User: What is the target, and where does the binder sit on it?

Reply: It is an SCP-2 sterol transfer family protein from Pseudomonadota, possibly just one domain of it. The site is mostly helical, with small and hydrophobic side chains bordered by arginines. The binder, a 93-residue minibinder, meets it with its first and fourth helices.

User: Here is the target: MEALFTEAWAKRFSNKWNSNVEMVNQLATANFDSVVAFGYLDHPRPEVVLEISQGRIIHAQTYEADANHTIEWDLRAKPEQWEKWRGNGPGITGLGVAVASRQLQFIAGDYRRMIRQPLLAGPFLKFFTFL

And here is the starting binder: SVEETREELEILFEINESVLKFEKKGKADTKKEKKLVKKVKNKKIKKGLEEVIKEIEEESKEGFKKAKKKLIRMIIEALKELERELKEEERRR

Backbone model:
Amino acid sequence: MEALFTEAWAKRFSNKWNSNVEMVNQLATANFDSVVAFGYLDHPRPEVVLEISQGRIIHAQTYEADANHTIEWDLRAKPEQWEKWRGNGPGITGLGVAVASRQLQFIAGDYRRMIRQPLLAGPFLKFFTFL
Amino acid sequence: SVEETREELEILFEINESVLKFEKKGKADTKKEKKLVKKVKNKKIKKGLEEVIKEIEEESKEGFKKAKKKLIRMIIEALKELERELKEEERRR
């Protein structure tokens, strides 16, 4: 099992994401073109950056300081919290607790914005299962 | 409905952020939050949020603790309802 947020992990995560046709189609219907990042609380930068076009990850790599990316969704949690979610995800209950208690924080984007968009709520619950 | 549940969740999270802010200050100016609660149509959630407001207006450690616990419970229930409604929409396709 690859270490989280490494290049090898990012390739595996992208394959799992892009293989979930239902989720990808849902995001494509929403015209989801975005830049999503994951990282750790109290770090100045995210660990990994995902470029998404029409719901598909088209590029995934570790963070590069000189890249010209405007990161739309930048999600941070403690390393041990990411490890707990790995494989199983937080589920709806765990996600709600995590956001409300700030165990999961949005450095860019915010949870309320995600809830308002009808086609994003499901995918945001789903992608944790790819960690 | 999915739309109603989304609106309720937005209000729940906004009030949750206010409670955390008020707790940090030790003081609660709840005018905005009372207006948000008036927008809630779900009677159970509305009553729960009115209780949250009363609890934070005590401006005490116990009041803030009770409010945070109640908010998390209501958020969990609303997220479960949203998930159920989204699955029901998928089944109808």

How should I read the outcomes?

Reply: All structures here are computed, so every effect on binding is a prediction rather than a measurement. Each mutant changes the binder and is compared with the best design so far, initially the starting one.

User: What does glutamate 50 to glutamine do?

Reply: Glu50, in helix 3, has no lasting contact with the target. Predicted binding is essentially unchanged. Gln50 makes no steady contact either, so this charge probably matters little, and the mutation is not kept.

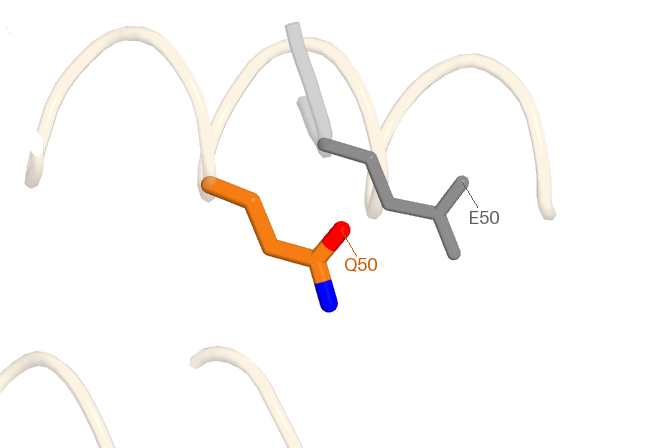
Glutamate 50 to glutamine, with no target residue near enough to draw; close-ups show the old side chain in gray, the new in orange and target residues in blue. In every panel, a dashed line is a polar contact in that particular model; some don't hold up in repeat predictions, and the text doesn't count them.

User: What about arginine 6 to glutamate, phenylalanine 13 to glutamate and glutamate 14 to arginine together?

Reply: All lie in helix 1. Arg6 hydrogen-bonds to the backbone of target Ile115 and rests against Ile115, Arg116 and Pro118. Phe13 nestles among target Val99, Ala100, Tyr111, Arg112 and Ile115, while Glu14 forms a salt bridge with Arg112.

Predicted binding is far weaker, and the model finds no reliable placement for the binder. Burying a charge and facing arginine with arginine could both be costly, but the mutations cannot be judged separately here.

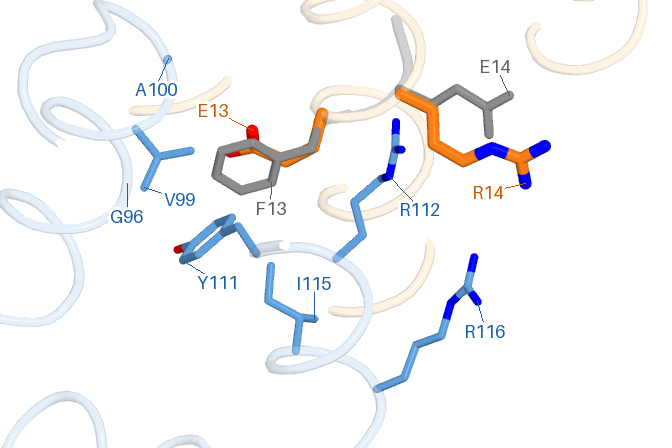
Phenylalanine 13 to glutamate and glutamate 14 to arginine, with target residues including Val99, Tyr111 and Arg112.

User: And glutamate 90 to serine?

Reply: Glu90, in helix 4, sits near a like charge, target Glu22. The modelled interaction stays about the same. Ser90 has no steady partner, and the repulsion it removes was probably minor. The starting design stays.

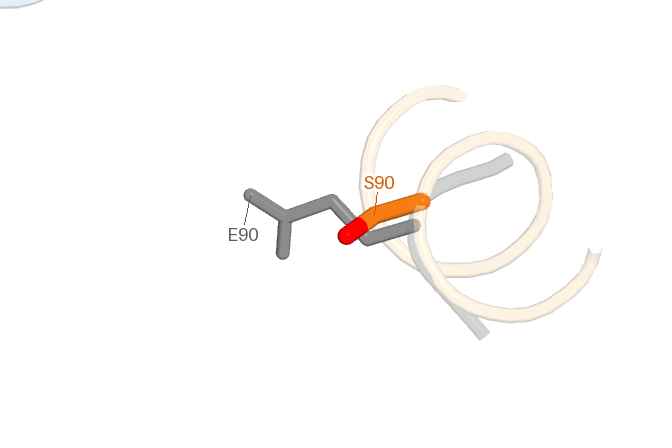
Glutamate 90 to serine, with the old binder laid onto the new pose and no target residue near enough to draw.

User: How does leucine 9 to tryptophan fare?

Reply: Leu9, in helix 1, leans on target Ile115. The mutant is about as likely to bind, by the model, and is not kept. Trp9 reaches target Tyr111 and Arg112 as well as Ile115, but the binder's Arg6 and Phe13 stop packing against Ile115, so gains and losses may cancel.

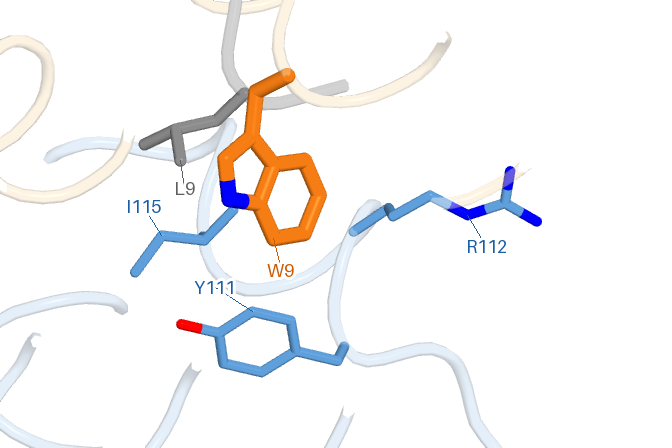
Leucine 9 to tryptophan, beside target Tyr111, Arg112 and Ile115.

User: Suppose we combine glutamate 14 to tyrosine, glutamate 17 to valine and leucine 79 to methionine?

Reply: Glu14 and Glu17 form salt bridges from helix 1 to target Arg112 and Arg102, respectively. Leu79, in helix 4, touches target Ile92. The combination is predicted to impair binding severely, leaving the binder's position uncertain. Losing the acidic partners of those arginines is a plausible cause, though Met79 may contribute.

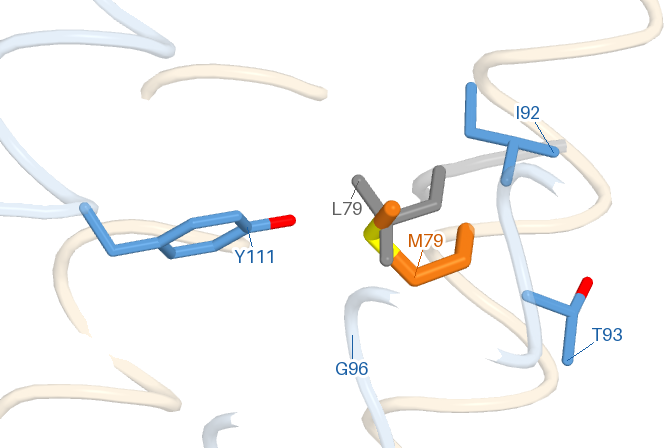
Leucine 79 to methionine, with target Ile92, Thr93, Gly96 and Tyr111.

User: What happens with glutamate 17 to arginine alone?

Reply: This replaces the acid paired with target Arg102. The modelled interaction gets much weaker, and no dependable pose emerges. The likely reason is electrostatic: a positive side chain now faces an arginine-rich edge of the site, turning attraction into repulsion.

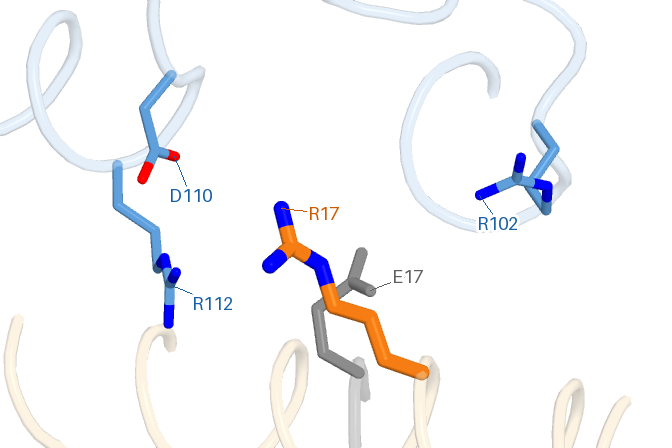
Glutamate 17 to arginine, with target Arg102, Asp110 and Arg112.

User: And phenylalanine 13 to tryptophan?

Reply: Phe13 occupies the patch formed by target Val99, Ala100, Tyr111, Arg112 and Ile115. With tryptophan, predicted binding is weaker and the pose is uncertain. The larger ring system may not fit a space that suits phenylalanine.

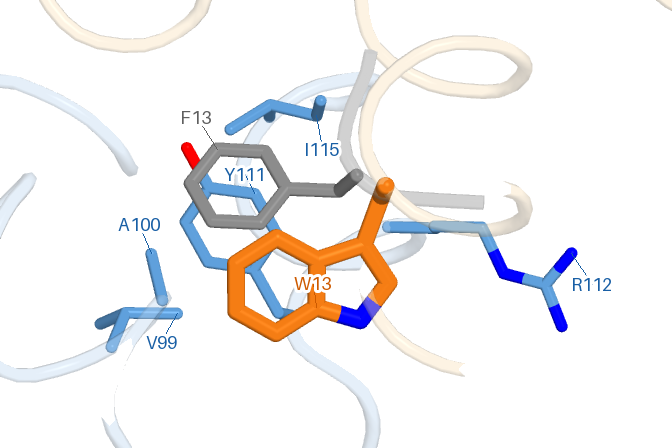
Phenylalanine 13 to tryptophan, with target Val99, Ala100, Tyr111, Arg112 and Ile115.

User: What about leucine 9 to tyrosine?

Reply: Again the starting point is Leu9 against target Ile115. This mutant is less likely to bind, by the model, which cannot place it reliably. Bulk alone is no explanation, since tryptophan is tolerated. Perhaps tyrosine's hydroxyl is poorly accommodated, but there are no trustworthy contacts to confirm that.

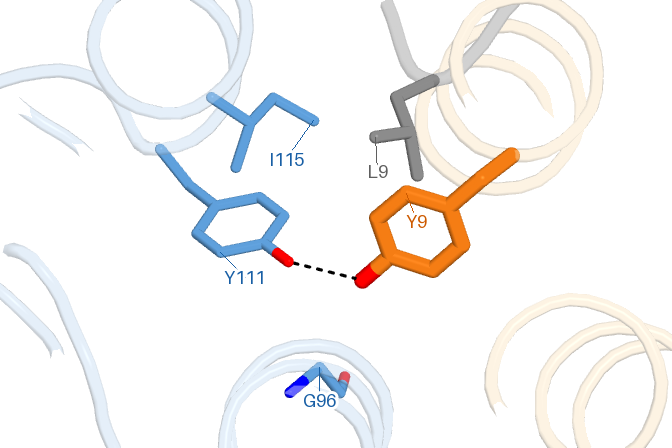
Leucine 9 to tyrosine, with target Gly96, Tyr111 and Ile115.

User: How about leucine 9 to valine, lysine 80 to proline and leucine 82 to proline?

Reply: Leu9 touches target Ile115. In helix 4, Lys80 only grazes target Thr93, and Leu82 has no steady target contact. Predicted binding is much weaker, with no clear docking arrangement. Proline lacks the backbone NH that helical hydrogen bonding needs, so these prolines may distort helix 4. Val9's share is unknown.

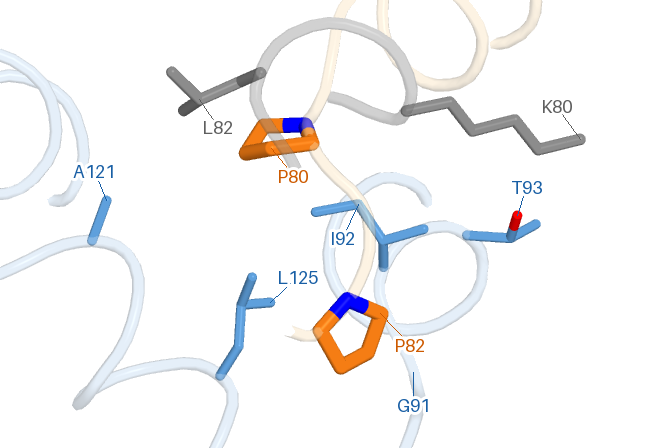
Lysine 80 to proline and leucine 82 to proline, laid onto the earlier design's pose, with target residues including Ile92, Thr93 and Ala121.

User: What does valine 2 to alanine do?

Reply: Val2, at the start of helix 1, makes no sustained contact with the target. The mutation is predicted to improve binding, and this becomes the best design so far.

Ala2 makes no contact either. The binder's Phe13 picks up target Gly96 and loses Ile115, and its Leu79 picks up Thr93, but those shifts also occur in mutants with unchanged predictions, so they do not explain the gain. Alanine's greater helix preference might help.

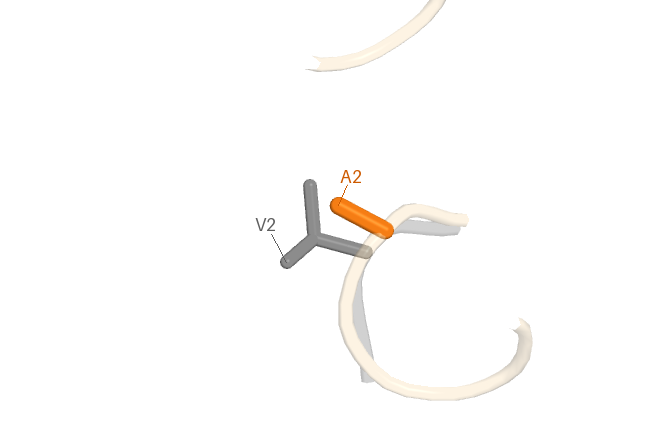
Valine 2 to alanine, with no target residue near enough to draw.

User: On that background, what about leucine 20 to tyrosine?

Reply: Leu20, in helix 1, lies against target Arg102. The modelled interaction gets stronger, so Tyr20 joins Ala2 in the best design so far. Tyrosine keeps the Arg102 contact, and an aromatic face can suit arginine's flat, charged group, which may account for the gain. Elsewhere, the binder's Glu3 forms a salt bridge with target Arg116, and its Phe13 regains Ile115.

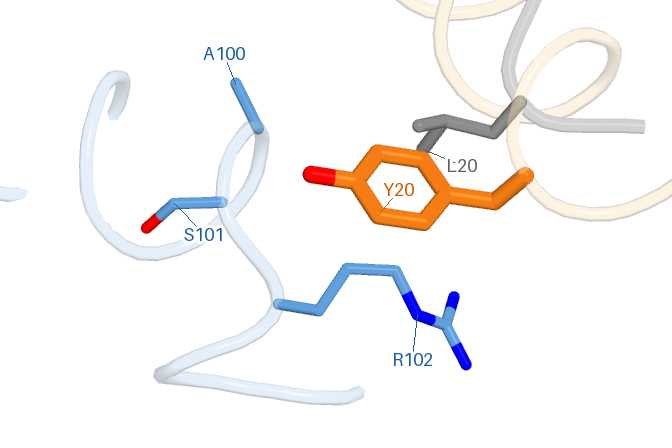
Leucine 20 to tyrosine, with target Ala100, Ser101 and Arg102.

User: And phenylalanine 22 to methionine, isoleucine 72 to leucine and methionine 74 to leucine together?

Reply: Ile72, in helix 4, rests on target Ala100. Phe22 in helix 1 and Met74 in helix 4 have no steady target partners. Predicted binding is stronger, and all three mutations carry forward into the best design so far.

Leu72 just brushes target Val97 and Ala100, while Met22 and Leu74 still lack contacts. The binder's Ile75 now meets Ala100, though its Phe13 loses Ile115 and its Ile76 loses Thr93. The helices may settle together differently, but no single mutation can be credited.

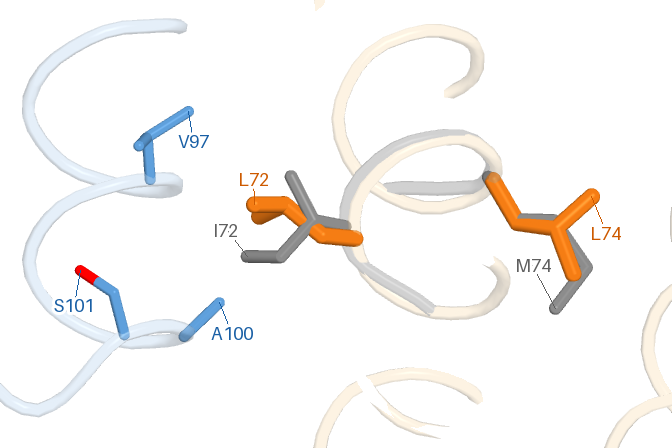
Isoleucine 72 to leucine and methionine 74 to leucine, with target Val97, Ala100 and Ser101.

User: What about serine 1 to glycine, lysine 24 to glutamate and glutamate 55 to phenylalanine?

Reply: These sit at the chain's tip, in helix 1 and in helix 3, and none engages the target steadily. The modelled interaction hardly changes. The replacements also stay out of the interface, which probably explains it, and they are not kept.

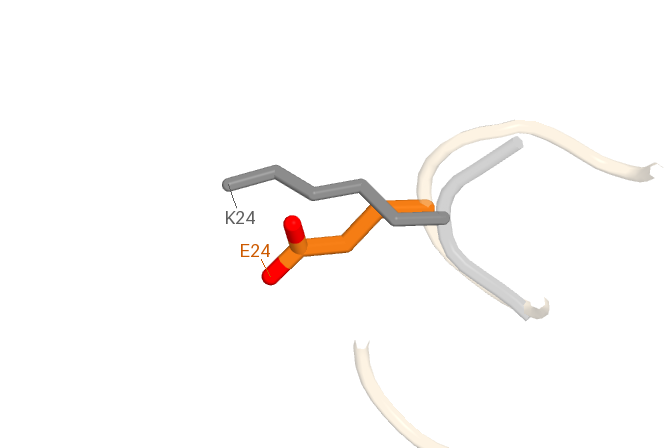
Lysine 24 to glutamate, with no target residue near enough to draw.

User: How does arginine 6 to methionine fare?

Reply: In the best design so far, Arg6 hydrogen-bonds to the backbone of target Ile115 and touches Pro118. Methionine is predicted to impair binding. It only skims target Ile115 and Arg116, and its side chain cannot donate that hydrogen bond, the likely loss. The binder's Glu17 also ends up near a like charge, target Asp110.

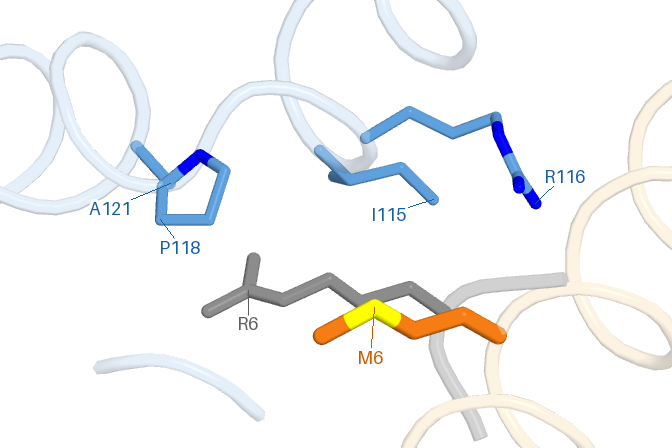
Arginine 6 to methionine, with target Ile115, Arg116, Pro118 and Ala121.

User: Suppose we make phenylalanine 13 to lysine, glutamate 14 to arginine and tyrosine 20 to glutamate?

Reply: Phe13 now contacts target Gly96, Val99, Ala100, Tyr111 and Arg112. Glu14 lies against Arg112 in a salt bridge, and Tyr20 meets target Arg102. This mutant is far less likely to bind, by the model.

The binder adopts a different pose, with Lys13 against target Thr93 and no steady partners for Arg14 or Glu20. Losing aromatic packing and charge pairing together probably undoes the original arrangement.

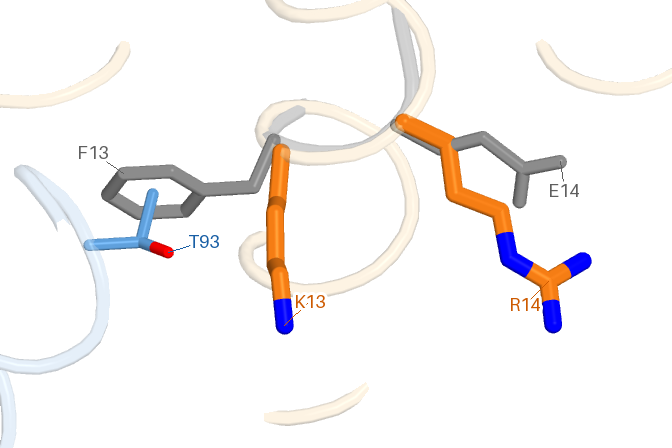
Phenylalanine 13 to lysine and glutamate 14 to arginine, with the old binder laid onto the new pose and target Thr93 drawn.

User: And glutamate 14 to aspartate?

Reply: Glu14 both touches target Arg112 and pairs with its charge. Predicted binding holds about level. Asp14 preserves the contact and the salt bridge, suggesting that charge matters more here than length. Glu14 stays.

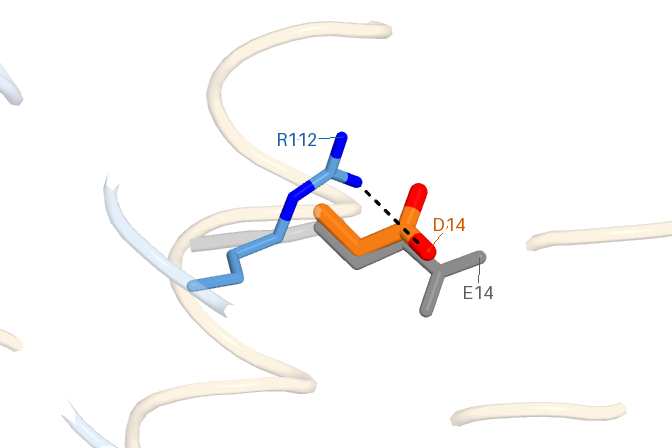
Glutamate 14 to aspartate, beside target Arg112.

User: What does phenylalanine 13 to leucine do?

Reply: The Phe13 ring spans from target Gly96, Val99 and Ala100 to Tyr111 and Arg112. The modelled interaction gets far weaker. Leu13 keeps only Tyr111 and Arg112. The binder's Leu9 gains target Ile115, but its Glu14 no longer packs against Arg112. Since tryptophan also fares worse, this patch seems to need phenylalanine's size and shape, beyond mere hydrophobicity.

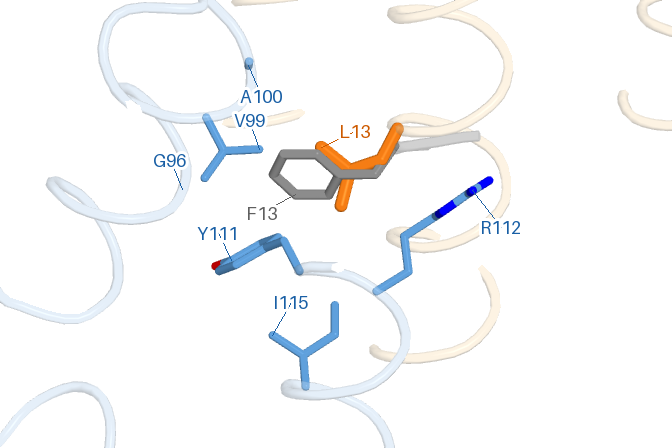
Phenylalanine 13 to leucine, with target Gly96, Val99, Ala100, Tyr111, Arg112 and Ile115.

User: What about lysine 87 to glutamate?

Reply: Lys87, in helix 4, has no persistent target contact. The mutation is predicted to leave binding much as it is, and it is not kept. Glu87 likewise lacks a partner, probably making its charge unimportant. The binder's Tyr20 gains a hydrogen bond to the backbone of target Ala100, without evident benefit.

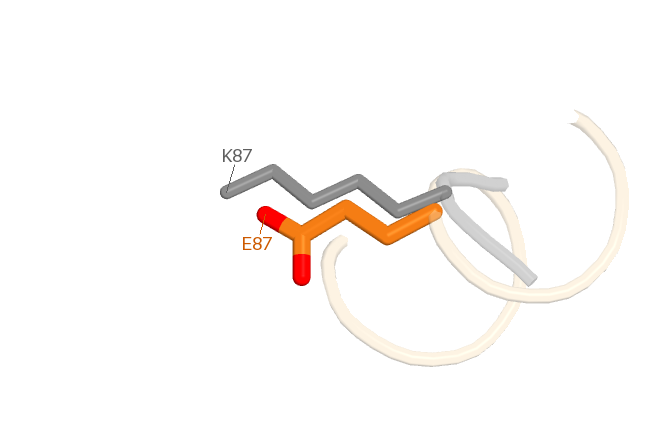
Lysine 87 to glutamate, with no target residue near enough to draw.

User: Which design is best overall?

Reply: The one carrying valine 2 to alanine, leucine 20 to tyrosine, phenylalanine 22 to methionine, isoleucine 72 to leucine and methionine 74 to leucine. Its predicted binding is far stronger than the starting design's, and its interface is modelled with confidence.

Its sequence is: SAEETREELEILFEINESVYKMEKKGKADTKKEKKLVKKVKNKKIKKGLEEVIKEIEEESKEGFKKAKKKLLRLIIEALKELERELKEEERRR

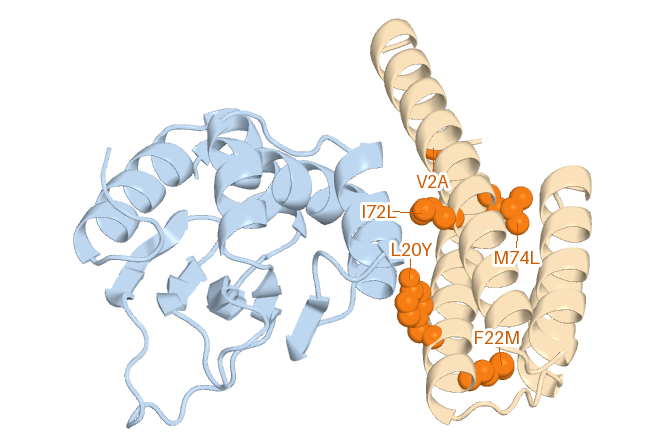
The final complex, with the target pale blue, the binder pale orange and side chains that differ from the start as orange spheres.

User: So what does this target want from a binder?

Reply: The predictions favor a first helix centered on Phe13, covering target Gly96, Val99, Ala100, Tyr111 and Arg112. Acids face the target's arginines: Glu10 pairs with Arg116, and Glu14 with Arg112, where aspartate also serves. Glu17 pairs with Arg102 initially and Arg112 in the final design.

The binder's Arg6 and Asn16 hydrogen-bond to the target backbone at Ile115 and Ala100, and tyrosine is favored over leucine at position 20, against target Arg102. From helix 4, hydrophobic Ile75, Ile76 and Leu79 cover target Ala100, Val97, Thr93 and Gly96, while Glu83 touches target Ile92.

The predictions disfavor leucine or tryptophan at binder position 13, arginine at 17, methionine at 6 and tyrosine at 9. Charges at 13, losing the acid at 14 and prolines in helix 4 also look risky, although that evidence comes only from combined mutations.